Reshaping a nanobody against a lipocalin-like protein

The target was a lipocalin-like domain-containing protein from Burkholderiales. Its binding site spanned several strands and their neighboring loops, mixing hydrophobic side chains with charged ones. All structures and binding effects described here were computed, and none were measured.

Target sequence: MALAAAALVALATGCSGSEPRAEQFVGKWKSSRLATAPLHMHGNGEWEIRSADSQVMQYGLWQLEGQRMVWNIKIDGRLERDVNAIVSAGKNRFELRERDGSVTRFERLE

Starting nanobody: EVQLVESGGGVVQPGGSLRLSCVASRIDIKSLILAWYRQTPGNQRDWLATIFSLGGTDYADSVKGRFTVSRDNAKNTVYLQMNSLRPEDTALYYCRDLFLDYWGQGTLVTVSS

Modelled complex:
């Protein structure tokens, strides 16, 4: 019988031993890039940006790969992909490093 | 590498209109989250409007009702239609892809009597 690979949950004994967990990022966030429209990150690995009347304006996928966040936008069967190092992640804030070295900050709204 | 090139800037009288263009190369424009910004000397770039991949739009209060963003996928182009222009709209206008963080070089709009 083939063994299924189990997702390893790191049981950190110190700060440097912890991997970010997906639940830390679930919620509604204000991005320093998106001046007015909040980012909704869902536990099923989807993200959305919605209008004031709740229409989906943007949709994509997100996932963690170690200390990195992977973003995808799917258009016409093609994926556009971006990868950001996680600079910091706390209860109400996380920060990502962009390709150009700049930092995008996210502040929790809900 | 993705490139964004703005055009359509110029000199216009108060109350006039201009249409700016942002042409993308090496990527389909509909894959981008494309925003317009403007900058006056000595100031940070101000966000004006965004058009999202699914066609939704969002506007800064300062331009809502006067500016309209739209997209023509066949021409790989996003437009900013600027109506009822005021001297305060004089600035260097940029387009930017918010997902991959590409910027254009800017196009100058001068509103002057």
């Amino acid at each position: 019988m083939a063994l299924a690979a189990a997702a390893l949950v790191a049981l950190a004994t110190g700060c440097s031993g912890s991997e970010p967990r997906a639940e830390q990022f679930v919620g509604k966030w204000k991005s320093s890039r998106l001046a007015t429209a909040p980012l909704h990150m869902h536990g099923n690995g989807e993200w959305e940006i919605r209008s004031a009347d709740s229409q989906v304006m943007q949709y994509g996928l997100w996932q963690l790969e170690g200390q990195r966040m992977v973003w995808n936008i799917k258009i016409d069967g093609r994926l556009e992909r971006d990868v950001n190092a996680i600079v910091s992640a706390g209860k109400n804030r996380f920060e990502l490093r962009e390709r150009d070295g700049s930092v995008t900050r996210f502040e929790r709204l809900e | 590498e993705v490139q964004l090139v703005e055009s359509g800037g110029g000199v216009v009288q108060p109350g006039g209109s201009l249409r700016l263009s942002c042409v993308a190369s090496r990527i389909d424009i509909k894959s981008l989250i494309l925003a317009w910004y403007r900058q006056t000397p000595g100031n940070q770039r101000d966000w004006l409007a965004t058009i999202f991949s699914l066609g939704g739009t969002d506007y800064a209060d300062s331009v809502k009702g006067r500016f309209t963003v739209s997209r023509d996928n066949a021409k790989n182009t996003v437009y900013l239609q600027m109506n009822s222009l005021r001297p305060e709209d004089t600035a260097l206008y940029y387009c930017r892809d918010l997902f991959l963080d590409y910027w254009g070089q800017g196009t100058l709009v001068t509103v002057s009597s």

Residues are numbered sequentially along each chain, without an antibody numbering scheme. A script chose the mutations, always in the nanobody, and each variant was built on and compared with the running best.

The first variant had glutamate in place of Asp58 and isoleucine in place of Phe99. Asp58, in CDR2, had hydrogen-bonded to the target's Thr36, while Phe99, in CDR3, lay against target residues including Trp71, Ile73 and Glu80. The pair was predicted to be damaging. It yielded no reliable binding geometry, so neither mutation could be singled out.

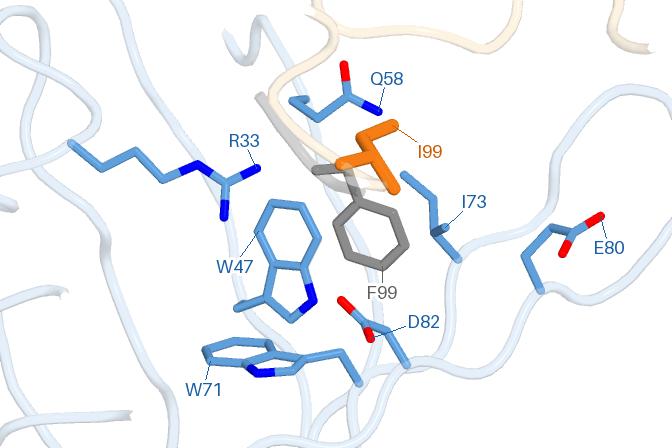
Isoleucine in place of Phe99 near the target's Trp71, Ile73 and Glu80, with the old side chain gray, the new one orange and target residues blue. Only one of the repeated predictions is pictured each time, with dashes for its possible hydrogen bonds; the text follows the consensus of the predictions, so the two can differ.

Next came tyrosine in place of Gly56 and leucine in place of Thr57, two CDR2 residues that only grazed the target's Met57. This was computed to be unfavorable, and the nanobody could not be placed with confidence. The added bulk may have been hard to accommodate.

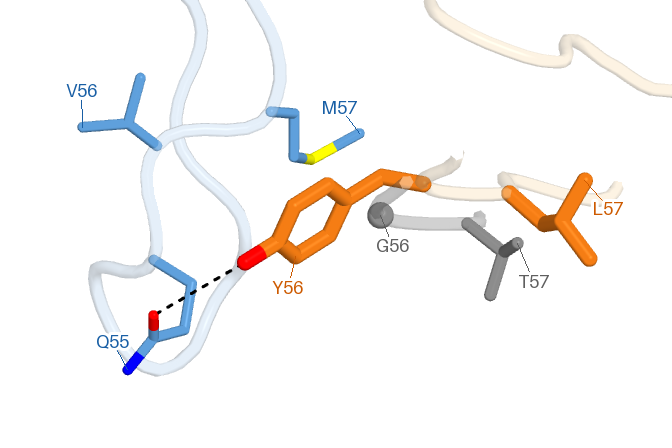
Tyrosine in place of Gly56 and leucine in place of Thr57, with the target's Gln55, Val56 and Met57.

In CDR3, one variant put arginine in place of Leu100 and serine in place of Asp101. The leucine had rested on the target's Asp82, and the aspartate had formed a salt bridge with the target's Arg33 while sitting near its Asp100. The change was predicted to stabilize the complex, and both mutations entered the running best. Arg100 formed a salt bridge with the target's Glu80, and Ser101 hydrogen-bonded to its Asp100. Together they probably suited this acidic patch better, despite the lost bridge to Arg33.

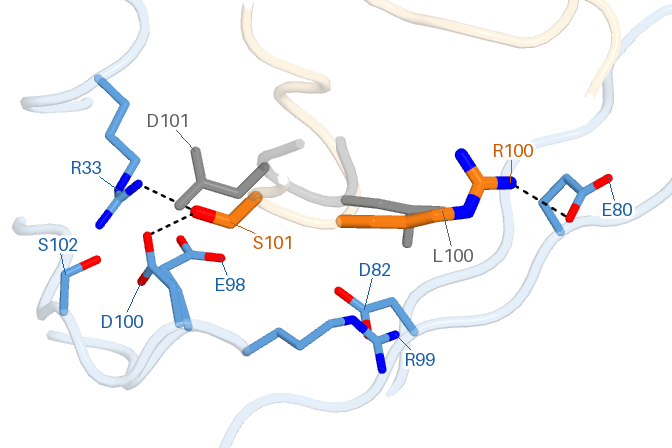
Arginine in place of Leu100 and serine in place of Asp101, with the target's Arg33, Glu80, Asp82 and Asp100.

Leucine in place of Ile33 was paired with threonine in place of Phe52. Ile33, in CDR1, had touched the target's Gln58 and Ile73, and Phe52, in CDR2, had covered its Ile49, Met57 and Gln58. The prediction was severely damaging, with no dependable pose. Removing the ring from a largely hydrophobic surface was a plausible cause, though it was not tested alone.

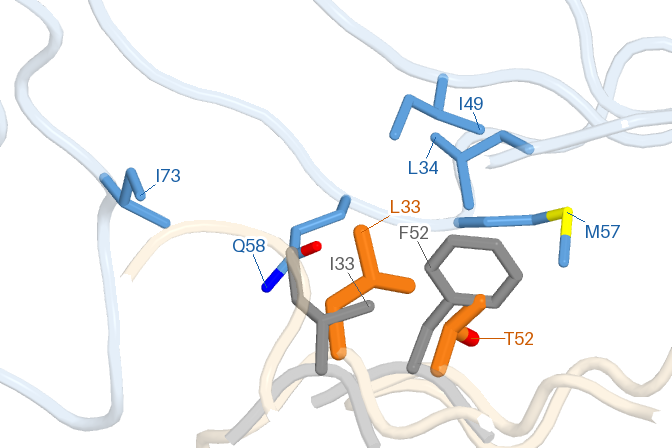
Leucine in place of Ile33 and threonine in place of Phe52, with the target's Ile49, Met57, Gln58 and Ile73.

Another variant carried phenylalanine in place of Ser31 and asparagine in place of Phe99. The CDR1 serine had brushed the target's Ile75 and Arg78, while Phe99 still leaned on Trp71, Ile73 and their neighbors. These mutations were predicted to destabilize the complex and left its arrangement uncertain. Polar asparagine may have been a poor partner for the target's Ile73.

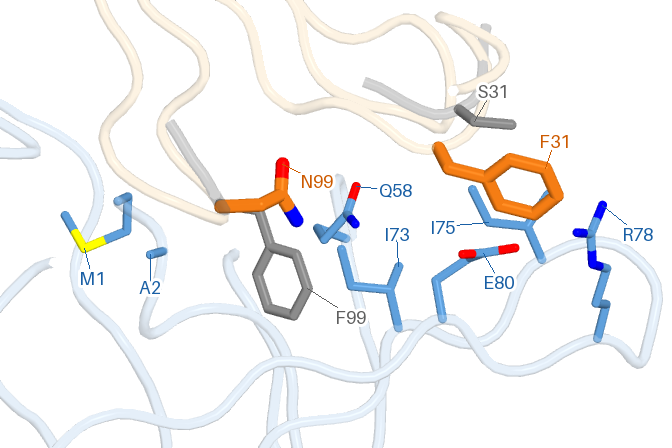
Phenylalanine in place of Ser31 and asparagine in place of Phe99, with the target's Ile73, Ile75, Arg78 and Glu80.

Valine in place of Ile33 and methionine in place of Phe99 altered two residues that both touched the target's Ile73. The result was computed to be unfavorable. Val33 kept only the target's Gln58 and Met99 only its Ile73, suggesting packing had thinned without compensation.

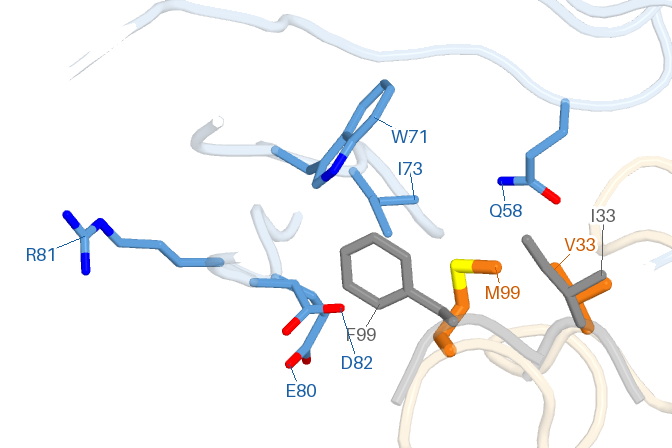
Valine in place of Ile33 and methionine in place of Phe99, with the target's Gln58, Trp71 and Ile73.

Leucine in place of Asp58 was tested alone. The aspartate had hydrogen-bonded to the target's Thr36 and the backbone of its Ala37. The swap was predicted to be highly damaging, and no trustworthy pose emerged. Leucine is similar in size but its side chain cannot accept hydrogen bonds, which probably cost the nanobody an anchor.

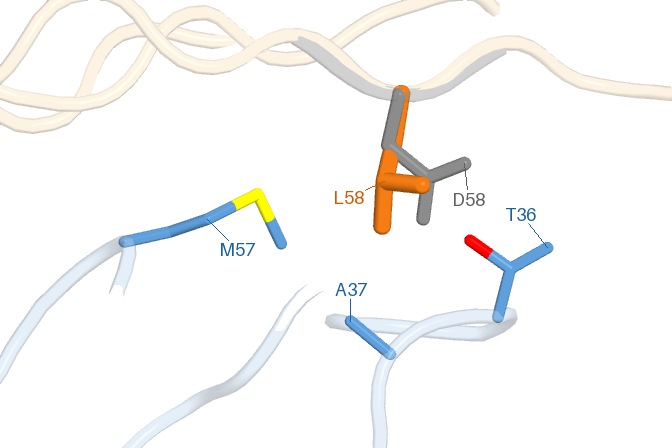
Leucine in place of Asp58, overlaid on the earlier pose, with the target's Thr36, Ala37 and Met57.

Isoleucine in place of Phe99 then returned on its own, replacing the ring that contacted the target's Trp71, Ile73 and Glu80 through Asp82. It was predicted to be advantageous and was carried forward. Ile99 settled against the target's Ile73 and Ile75, where a compact, branched side chain apparently fitted well. This cast suspicion on Glu58 in the first variant, although CDR3 had also changed since then.

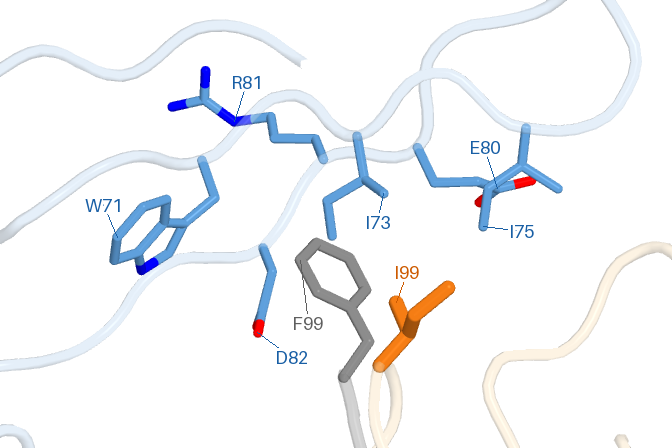
Isoleucine in place of Phe99, with the target's Trp71, Ile73, Ile75 and Glu80.

Arginine in place of Lys30 came with proline in place of Leu98. The CDR1 lysine had formed a salt bridge with the target's Asp76, and the CDR3 leucine had touched its Leu34. The combination was predicted to destabilize the complex greatly, and its geometry was unresolved. Since arginine preserves the charge, proline's constraint on the backbone seemed the likelier cause.

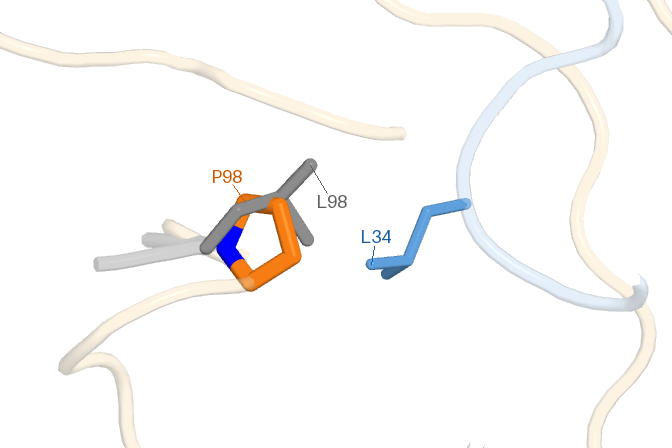
Proline in place of Leu98, overlaid on the earlier pose, with the target's Leu34.

Glutamate in place of Asp58 reappeared alongside leucine in place of Tyr59. Asp58 had made side-chain and backbone hydrogen bonds to the target's Thr36–Ala37 loop, which the nanobody's Tyr59 only skimmed. The computed effect was unfavorable. Glu58 touched the loop without those bonds, and Leu59 made no lasting contact. Glutamate's extra carbon may have misplaced the carboxylate.

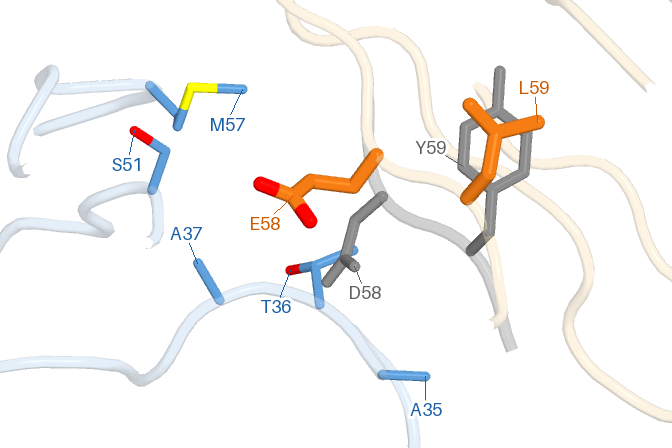
Glutamate in place of Asp58 and leucine in place of Tyr59, with the target's Ala35, Thr36 and Ala37.

Tyrosine in place of Gly56, at the edge of the target's Met57, was combined with aspartate in place of Arg100, the partner of the target's Glu80. This was computed to be very unfavorable, with no credible placement. Aspartate would be expected to repel Glu80, and the tyrosine may have added crowding.

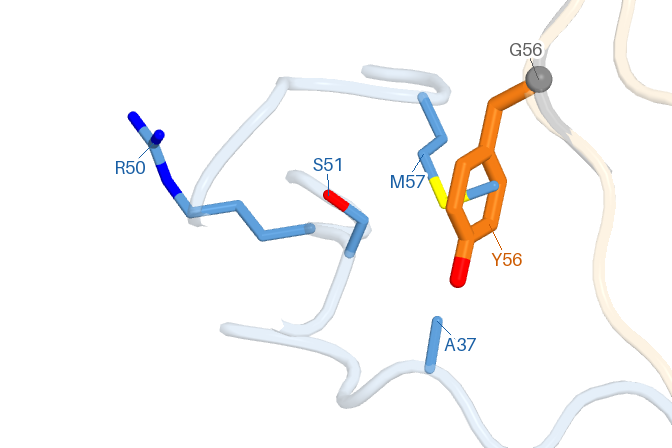
Tyrosine in place of Gly56, overlaid on the earlier pose, with the target's Ala37, Arg50, Ser51 and Met57.

Methionine in place of Ile33 and phenylalanine in place of Leu98 followed. Ile33 had contacted the target's Gln58 and Ile75, and Leu98 its Leu34. The pair was predicted to be damaging. Met33 retained only Gln58, while Phe98 lay against the target's Arg33. These modest shifts did not clearly explain the result.

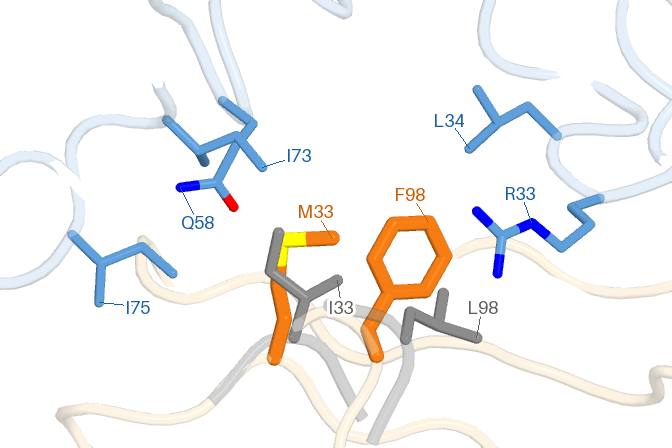
Methionine in place of Ile33 and phenylalanine in place of Leu98, with the target's Arg33, Leu34, Gln58 and Ile75.

Arginine in place of Leu54 accompanied threonine in place of Arg100. The CDR2 leucine had nestled against the target's Met57 and Tyr59, while Arg100 paired with its Glu80. The mutations were predicted to destabilize the complex. Arg54 hydrogen-bonded to the backbone of the target's Val56 but lost Met57, and Thr100 made almost no contact. One hydrogen bond probably could not repay the lost packing and salt bridge.

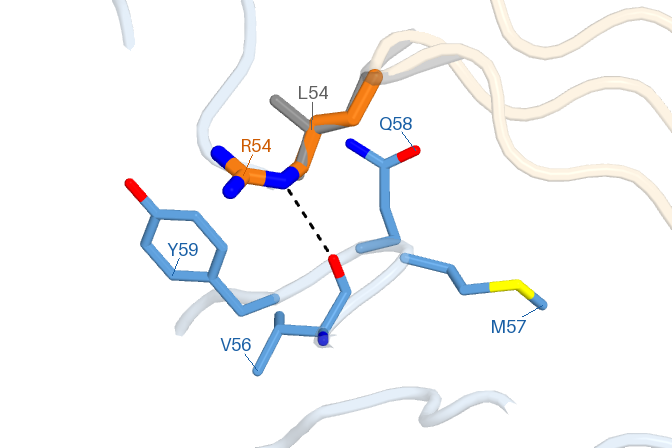
Arginine in place of Leu54, with the target's Val56, Met57 and Tyr59.

Glutamate in place of Asp58 was also tried with phenylalanine in place of Arg100, changing the residues that held the target's Thr36 loop and Glu80. The outcome was computed to be strongly unfavorable, and the nanobody shifted. Glu58 kept a hydrogen bond to Thr36 but none to the loop's backbone, while Phe100 moved against the target's Ile75 and Asp82. Two polar anchors had apparently been weakened at once.

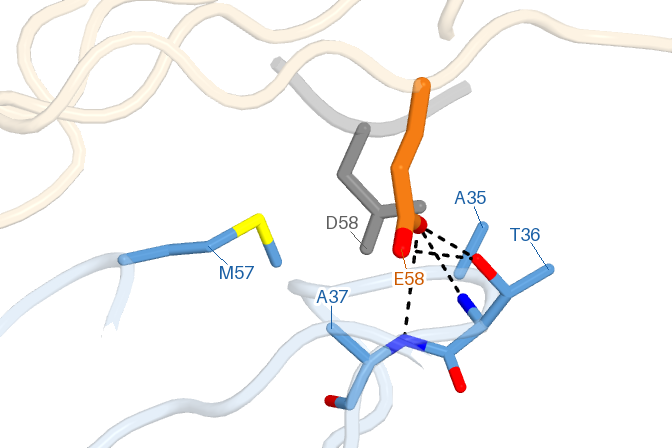
Glutamate in place of Asp58, with the target's Ala35, Thr36 and Ala37.

Leucine in place of Ile33 returned with aspartate in place of Leu98. The old residues had touched the target's Gln58 and Ile75, and its Leu34, respectively. This variant was predicted to be advantageous and became the running best. Leu33 made only faint contact, but Asp98 formed a salt bridge with the target's Arg33, which also gained a hydrogen bond from the nanobody's framework Tyr37. Engaging that arginine was the likely benefit, although neither mutation was isolated.

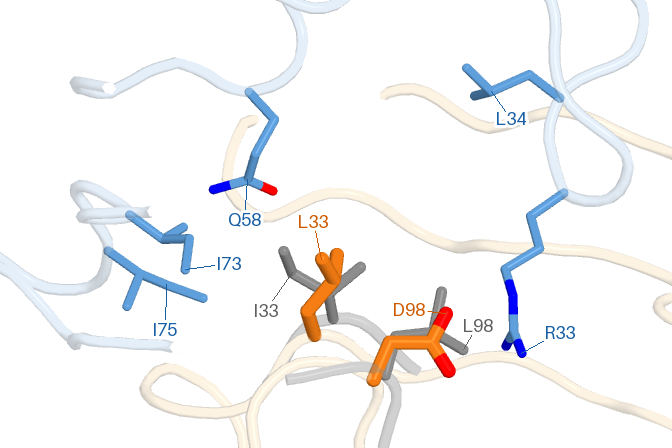
Leucine in place of Ile33 and aspartate in place of Leu98, with the target's Arg33, Leu34, Gln58 and Ile75.

Methionine in place of Gly56 added a side chain where the nanobody had scarcely met the target's Met57. Alone, it was predicted to destabilize the complex substantially. Met56 reached the target's Gln55 and Met57, but the nanobody's Leu54 lost its packing with Val56 and Met57 and its backbone hydrogen bond to Met57. The new contacts seemed to displace better ones.

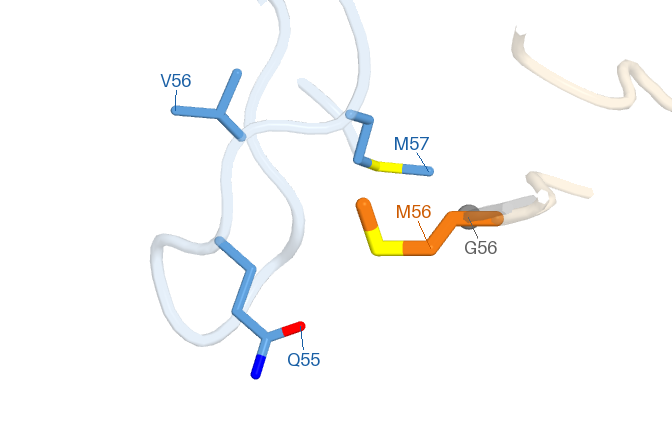
Methionine in place of Gly56, with the target's Gln55, Val56 and Met57.

Glutamate in place of Phe52 was joined by isoleucine in place of Asp58. Phe52 had covered the target's Ile49 and Met57, and Asp58 had hydrogen-bonded along its Ala35–Ala37 loop. The pair was predicted to be severely damaging, with no convincing pose. Both looked mismatched, putting charge on a hydrophobic patch and hydrocarbon against hydrogen-bond donors.

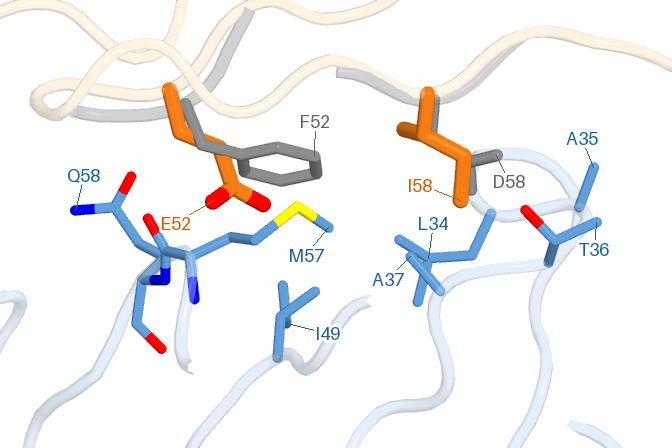
Glutamate in place of Phe52 and isoleucine in place of Asp58, overlaid on the earlier pose, with the target's Thr36, Ala37, Ile49 and Met57.

Isoleucine in place of Leu32, a CDR1 residue just within reach of the target's Ile75, was combined with methionine in place of Gly56, beside its Met57. The computed effect was very unfavorable. Ile32 remained peripheral, and the nanobody's Leu54 lost the same contacts as with Met56 alone, again implicating the methionine.

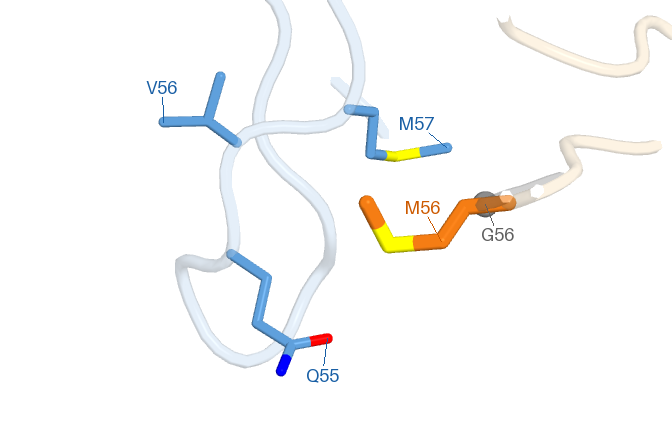
Methionine in place of Gly56 in the variant also carrying Ile32, with the target's Gln55, Val56 and Met57.

The overall best design carried Leu33, Asp98, Ile99, Arg100 and Ser101. It was predicted to be far more favorable than the start, with moderate confidence in the modelled interface.

Final nanobody: EVQLVESGGGVVQPGGSLRLSCVASRIDIKSLLLAWYRQTPGNQRDWLATIFSLGGTDYADSVKGRFTVSRDNAKNTVYLQMNSLRPEDTALYYCRDDIRSYWGQGTLVTVSS

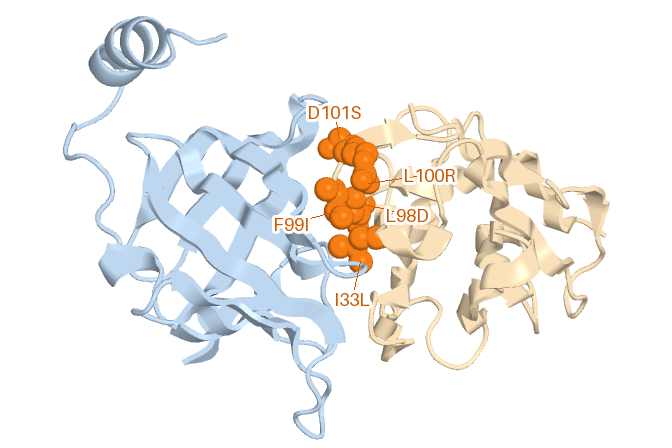
The final complex, with the target pale blue, the nanobody pale orange and side chains that differ from the start as orange spheres.

The predictions favored a CDR3 matched to the target's charges and hydrophobic patches: aspartate at 98 for the target's Arg33, isoleucine at 99 for its Ile73 and Ile75, arginine at 100 for its Glu80, and a small neutral residue at 101 beside its Asp100. In CDR2, they favored keeping Phe52 and Leu54 around the target's Met57, glycine at 56, and a short aspartate at 58 to hydrogen-bond with the target's Ala35–Ala37 loop. The clearest things to avoid were bulk at nanobody position 56 and a hydrophobic residue at 58. Paired mutations also argued, less directly, against glutamate at 58, polar residues at 52 or 99, proline at 98 and losing the positive charge at 100.